# Designing a minibinder against a DUF1987 domain-containing protein

The target is a DUF1987 domain-containing protein from Bacteroidota.

Target sequence: MENYSLEASPKTPEIKFDLKQGSLQIKGWSVPENALEFYIPLMDALDKYADIAKPTTKVNIELEYFNTSTSKSIMGVLKKLERIHNGGSEVTVNWHYDKDDEDMLQAMEDYKQVVNIPIQGIVIPDKN

Starting binder sequence: QKKKHKYKIILELEVEDEDVKKKISERVEKLQDDLYDILDEFDIDSLLNKKGIERIAKFFKRMAQNLGKELEEEDEEDEGEEMKINLSLNIEKV

Every structure and every effect on binding described here is predicted by computation, not measured.

## 1. Binder positions 37 and 63

The binder's D37, in its first helix, forms a salt bridge with target K72, while M63, in its third helix, rests against target S71. What happens with D37->W and M63->L?

Predicted binding is greatly reduced, and the starting design remains the template. No reliable pose emerges. Tryptophan cannot supply the charge that paired with K72, a plausible cost, but the branched leucine may also fit poorly.

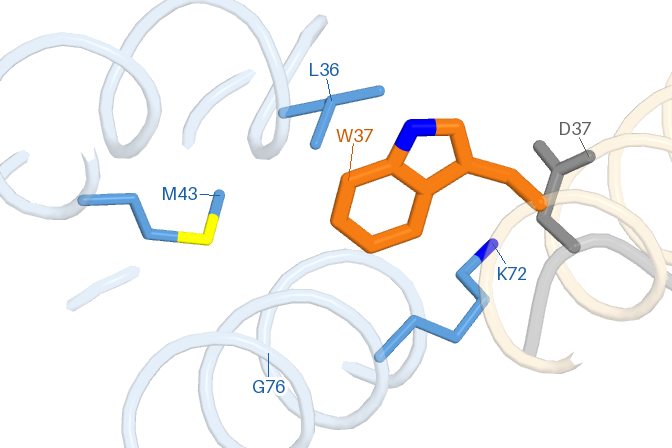
D37->W near target L36, M43, K72 and G76, with the old side chain in gray, the new one in orange and target residues in blue. In every panel, a dashed line is a polar contact in that particular model; the text goes by what most predictions agree on, which may be fewer bonds.

## 2. Binder positions 34 and 38

Both D34 and I38 in the binder's first helix lie against target K72, and D34 also forms a salt bridge with it. How do D34->S and I38->V fare?

The pair underperforms badly in silico and is dropped. The binder's placement becomes uncertain. Removing a charge and shortening a hydrophobic side chain may leave K72 poorly held, though the two effects cannot be separated.

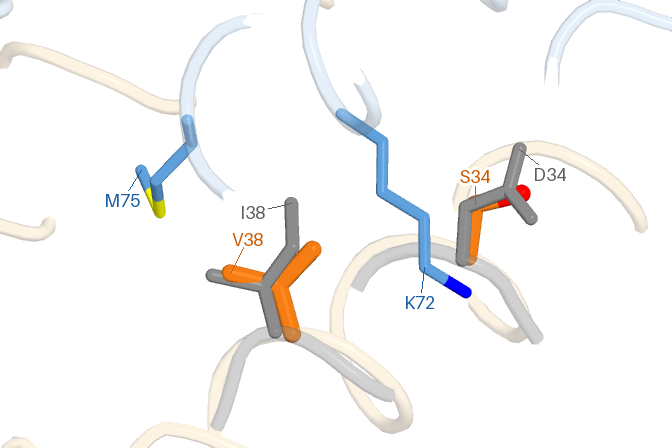
I38->V and D34->S beside target K72 and M75.

## 3. Binder position 38

The binder's I38 touches only K72 on the target. What does I38->M do by itself?

Predicted affinity rises sharply, and this design becomes the template. M38 keeps the K72 contact and also reaches target M75, while binder F59 gains a contact with target V114. The longer, unbranched side chain probably fills the hydrophobic space between K72's carbon chain and M75 better than isoleucine does.

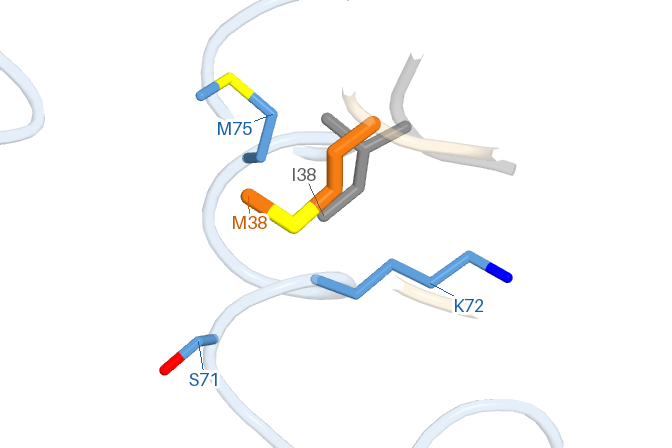
I38->M with target S71, K72 and M75.

## 4. Binder positions 41 and 70

E41, in the binder's first helix, only grazes target K79. E70, in the third, sits against target N67 and hydrogen-bonds to both the backbone and side chain of T68. What follows from E41->P and E70->R?

Predicted binding is strongly reduced, so the template stays. The complex has no dependable pose. Proline can disrupt a helix, and arginine cannot accept hydrogen bonds as glutamate does, so either could be responsible.

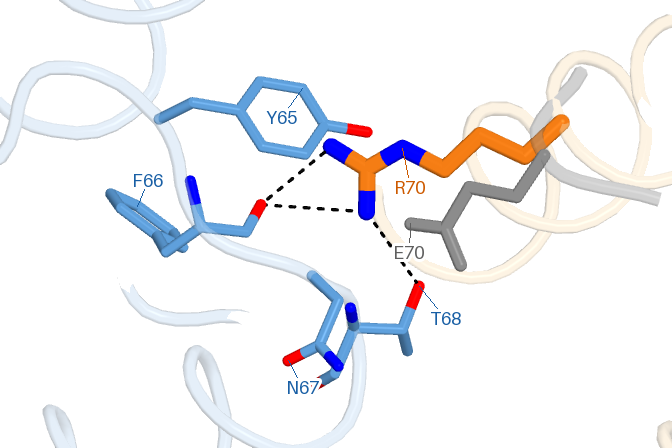
E70->R near target Y65, F66, N67 and T68.

## 5. Binder positions 41 and 69

Binder E41 still just brushes target K79, and K69 in the third helix has no lasting target contact. What is the effect of E41->M with K69->R?

Predicted binding is improved, and both mutations enter the template. M41 lies across target M75, G76 and K79, and R69 forms a salt bridge with target D103. Methionine plausibly covers the surface left open by the glycine, while arginine suits a carboxylate partner. Their separate contributions are unknown.

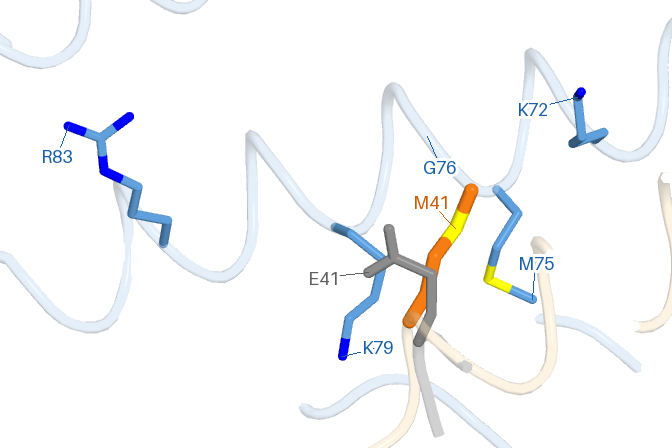
E41->M among target K72, M75, G76, K79 and R83.

## 6. Binder position 63

In the template, M63 nestles against target T68 and S71. How does M63->F compare?

Predicted affinity falls, and methionine is kept. F63 touches T68, S71 and also K72, but binder L67 loses its packing and backbone hydrogen bond with T68. The R69 salt bridge to target D103 disappears, and binder K30 comes near the like-charged K72. The rigid ring seems to shift the binder, costing more than its extra contact earns.

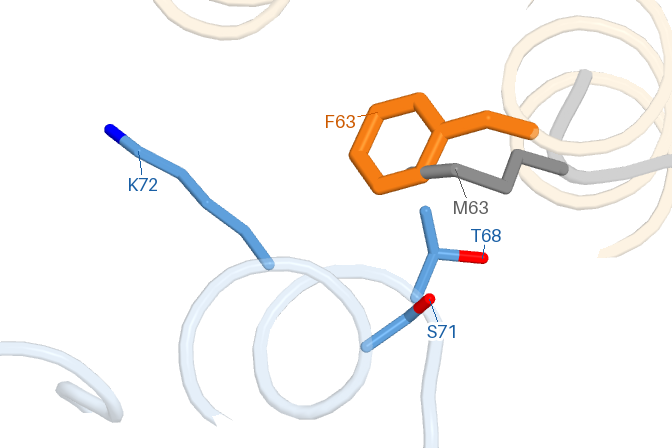
M63->F against target T68, S71 and K72.

## 7. Binder positions 66 and 70

N66, in the binder's third helix, hardly reaches target T68, whereas E70 hydrogen-bonds to it and touches target N67. What comes of N66->R and E70->L?

The variant substantially underperforms the template in silico and is set aside. R66 hydrogen-bonds to the backbone of target F66, but L70 makes no stable contact, and binder M63 and L67 both lose hold of T68. Leucine's inability to replace glutamate's hydrogen bonds is a likely cause, although R66 may contribute.

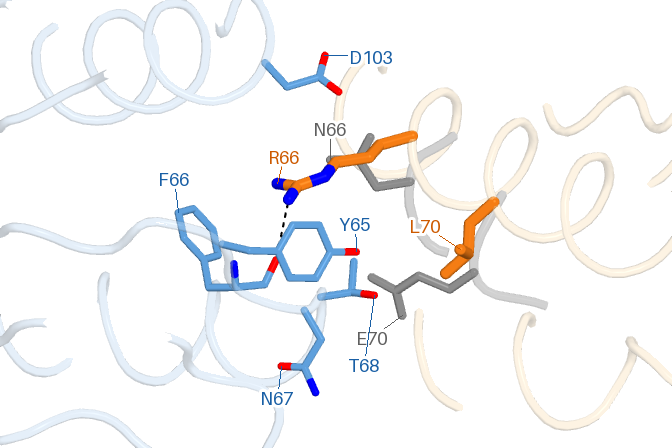
E70->L and N66->R near target Y65, F66, N67, T68 and D103.

## 8. Binder positions 34 and 62

Binder D34 pairs with target K72. R62, in the third helix, lies against target Q106 and forms a salt bridge with D110. What do D34->E and R62->A do?

Predicted affinity drops steeply, leaving the template as it is. No pose can be assigned with confidence. Alanine gives up both the reach and the charge of arginine, which may explain the loss. Glutamate keeps the charge at 34, but its added length could matter too.

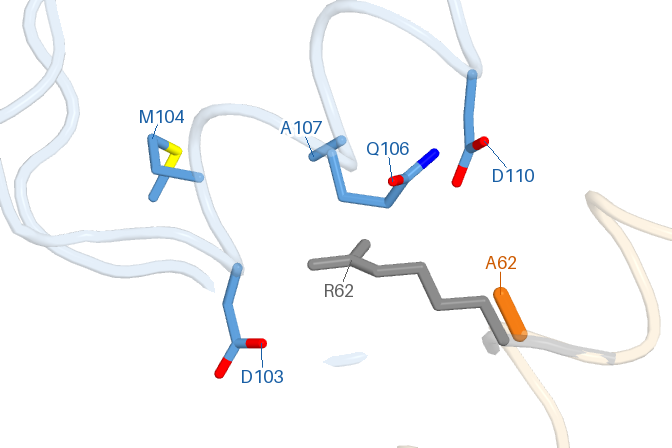
R62->A facing target D103, M104, Q106, A107 and D110.

## 9. Binder position 67

L67, in the binder's third helix, packs against target T68 and makes a backbone hydrogen bond to it. What is the result of L67->R?

Predicted binding is severely reduced, and leucine stays. The variant has no trustworthy pose. A charged side chain is probably a poor match for a position that needs nonpolar packing against the threonine.

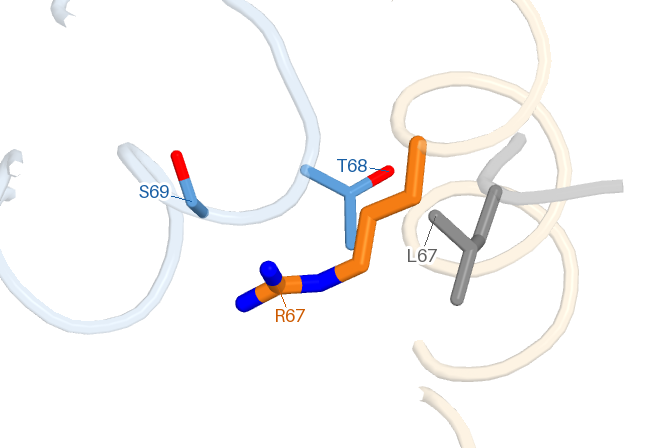
L67->R laid onto the earlier design's pose, near target T68 and S69.

## 10. Binder positions 52 and 55

In the binder's third helix, G52 makes no consistent target contact, while R55 touches and hydrogen-bonds to target Q113. How does the design respond to G52->L and R55->H?

It outperforms the template in silico and replaces it. L52 now rests on target V114, and H55 keeps both interactions with Q113. Leucine adds hydrophobic contact and favors a helix more than glycine does, but this step alone cannot divide the credit.

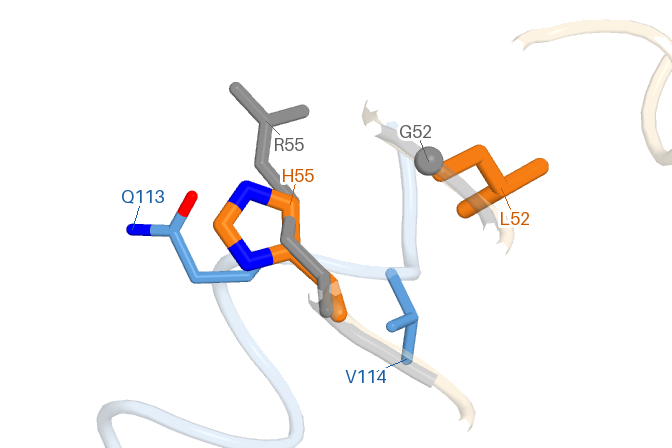
R55->H and G52->L beside target Q113 and V114.

## 11. Binder positions 38 and 70

Binder M38 lies against target K72 and M75, and E70 contacts N67 and hydrogen-bonds to T68. What about M38->K with E70->Y?

Predicted affinity falls a long way, and neither mutation is kept. The binder finds no convincing placement. Lysine would put a positive charge beside K72 and the nonpolar M75, while tyrosine would swap a compact carboxylate for a bulky ring. Either may be harmful.

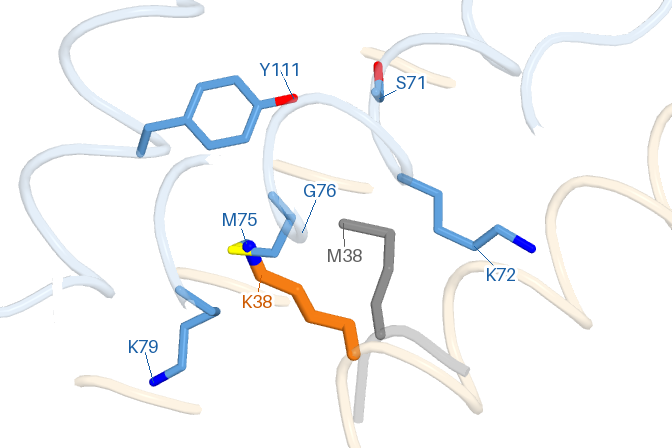
M38->K laid onto the earlier design's pose, among target S71, K72, M75, G76, K79 and Y111.

## 12. Binder positions 5 and 55

H5, in a binder loop, has no regular contact with the target, and H55 hydrogen-bonds to target Q113. What do H5->V and H55->R bring?

Predicted binding is essentially unchanged, and the template stands. V5 makes no steady contact either, and R55 engages Q113 as histidine does. Both side chains appear to suit the glutamine, which points to G52->L as the likelier source of the gain in step 10.

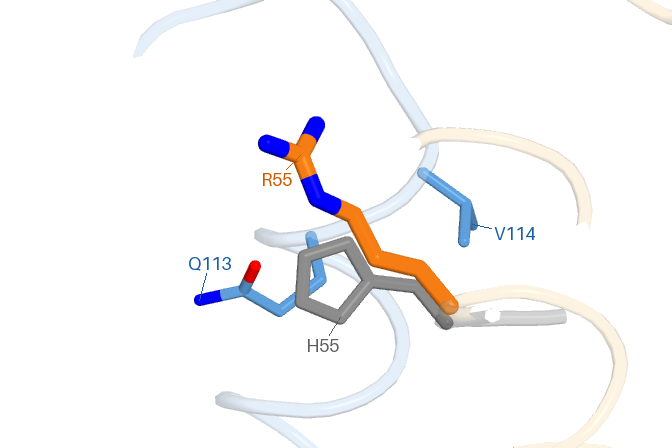
H55->R next to target Q113 and V114.

## 13. Binder positions 52 and 67

The binder's L52 touches target V114, and its L67 packs and makes a backbone hydrogen bond at target T68. How do L52->F and L67->I perform?

They underperform by a wide margin in silico and are discarded. The pose is too uncertain to read contacts from. Both sites stay hydrophobic, so shape is the likely problem: the ring may crowd V114, or isoleucine's branch near the backbone may sit badly in the helix.

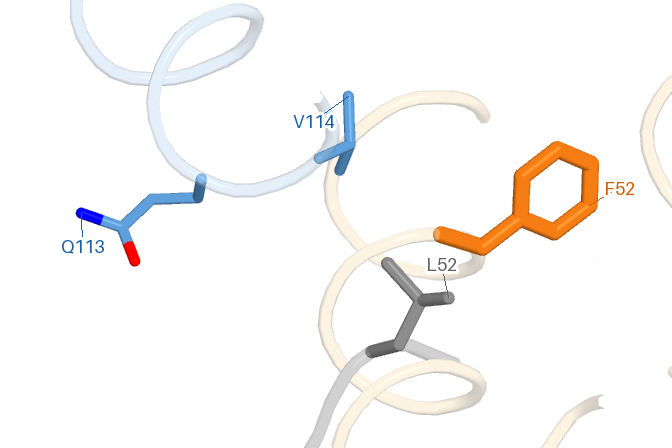
L52->F laid onto the earlier design's pose, near target Q113 and V114.

## 14. Binder positions 55 and 94

Binder H55 packs and hydrogen-bonds with target Q113, while the terminal V94 has no steady target contact. What happens with H55->R and V94->L?

Predicted affinity holds about level, so the template is retained. R55 touches Q113 without the hydrogen bond, L94 gains no partner, and binder F42 picks up a contact with target K79. The hydrogen bond at 55 may therefore count for little.

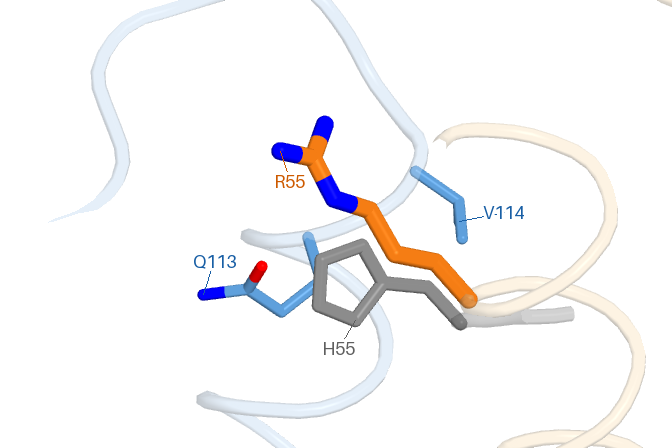
H55->R with target Q113 and V114.

## 15. Binder position 67

The template's L67 meets target T68 through packing and a backbone hydrogen bond. What is the effect of L67->F?

Predicted binding is about the same, and leucine remains. F67 still packs against T68, although the hydrogen bond is gone. Together with the arginine result, this suggests that nonpolar packing matters more here than that bond.

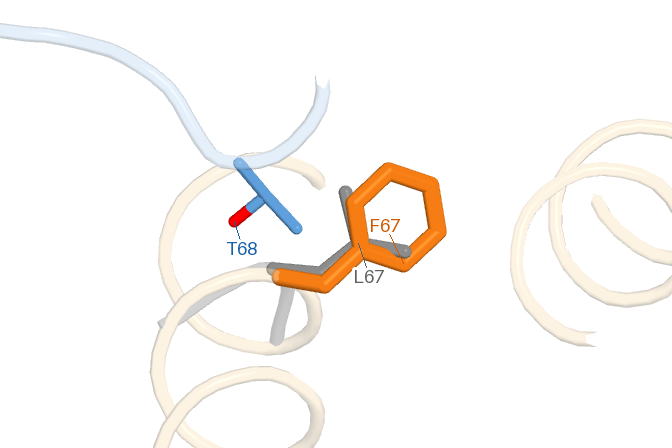
L67->F against target T68.

## 16. Binder positions 46 and 55

S46, in the binder's second helix, has no persistent target contact, and H55 engages target Q113. What results from S46->E and H55->R?

The variant performs on a par with the template in silico and is not adopted. E46 forms a salt bridge with target K79 but also sits near target E82, so attraction and repulsion may cancel. R55 keeps both Q113 interactions, and binder F42 touches K79.

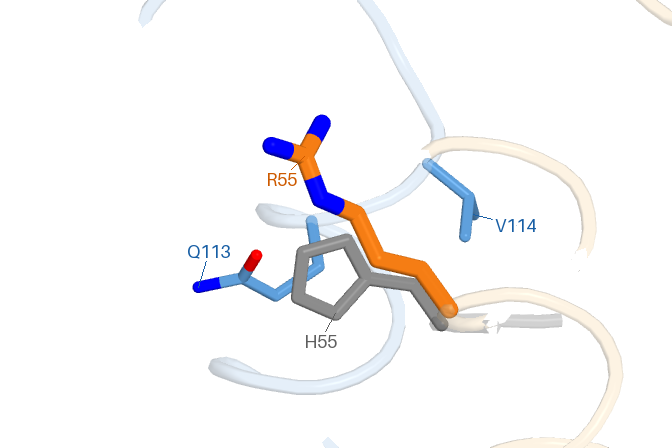
H55->R alongside target Q113 and V114.

## 17. Binder positions 30 and 56

K30, in the binder's first helix, holds no steady target contact, while I56 in the third rests on target V114. What do K30->Y and I56->V do?

Predicted affinity hardly moves, and the template is unaltered. Y30 finds no partner, and V56 still reaches V114. The smaller hydrophobic side chain is apparently enough to preserve this contact.

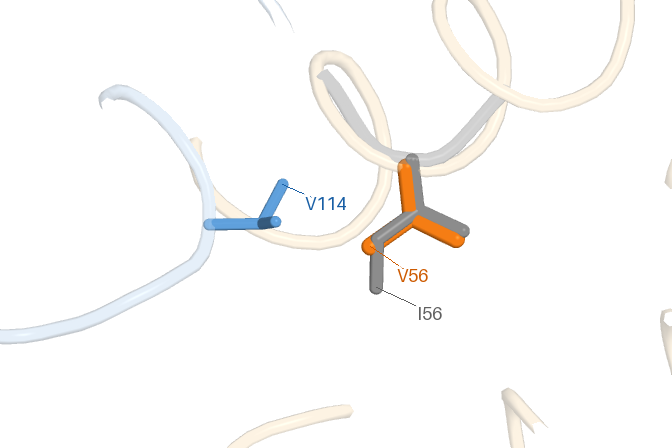
I56->V beside target V114.

## 18. Binder position 46

The template's S46 does not reliably touch the target. How does S46->E fare alone?

Predicted binding is effectively unchanged, so serine stays. E46 again pairs with target K79 close to E82, and binder F42 contacts K79. The new salt bridge brings no clear benefit, perhaps because the neighboring negative charge offsets it.

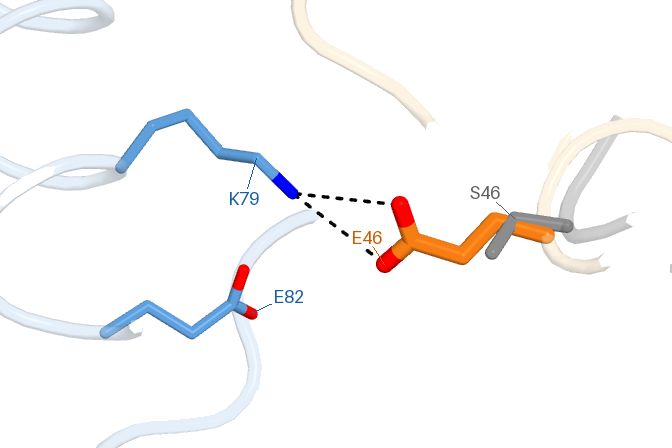
S46->E near target K79 and E82.

## 19. Binder positions 46 and 68

Neither binder S46 nor G68, in the third helix, has a stable target contact. What follows from S46->E with G68->A?

The design roughly matches the template in silico, and the mutations are not carried forward. E46 meets the same mixed charges at target K79 and E82, and A68 adds no contact. Any helix stabilization from alanine does not show in the prediction.

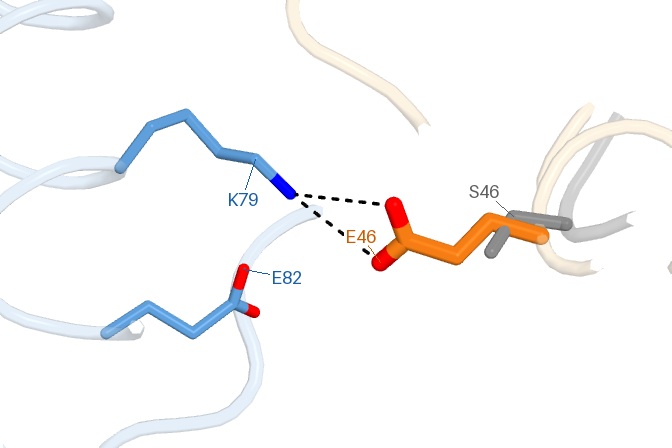
S46->E with target K79 and E82.

## What the predictions favor

The best design is the template from step 10, carrying I38->M, E41->M, G52->L, R55->H and K69->R. It far outperforms the starting design in silico, and its interface is predicted with confidence.

Final binder sequence: QKKKHKYKIILELEVEDEDVKKKISERVEKLQDDLYDMLDMFDIDSLLNKKLIEHIAKFFKRMAQNLGRELEEEDEEDEGEEMKINLSLNIEKV

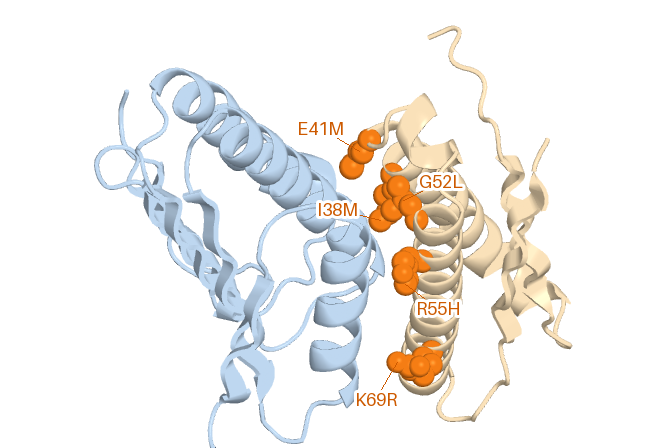
The final complex, with the target in pale blue, the binder in pale orange and side chains that differ from the start as orange spheres.

The predictions favor hydrophobic coverage of target M75 and V114. Binder M38, M41, F42 and F59 gather around M75, and F42, L52, I56 and F59 touch V114. Methionine at 38 gives the clearest gain from a single mutation, while position 56 tolerates valine.

Around this patch, the favored design matches the target's charges: binder D34 and D37 pair with K72, R62 with D110, and R69 with D103. Histidine and arginine serve about equally at 55, facing Q113.

At target T68, the predictions favor a flexible methionine at binder position 63, leucine or phenylalanine at 67, and a hydrogen-bonding glutamate at 70. Predicted binding is greatly reduced in every variant that replaces D34, D37, R62 or E70, though each also carries a second mutation.

The clearest things to avoid are phenylalanine at 63 and arginine at 67, each of which lowers predicted affinity by itself. Proline at 41, lysine at 38 and phenylalanine at 52 are suspect, but appear only in pairs. A glutamate at 46, whose salt bridge to target K79 lies beside E82, offers no predicted gain.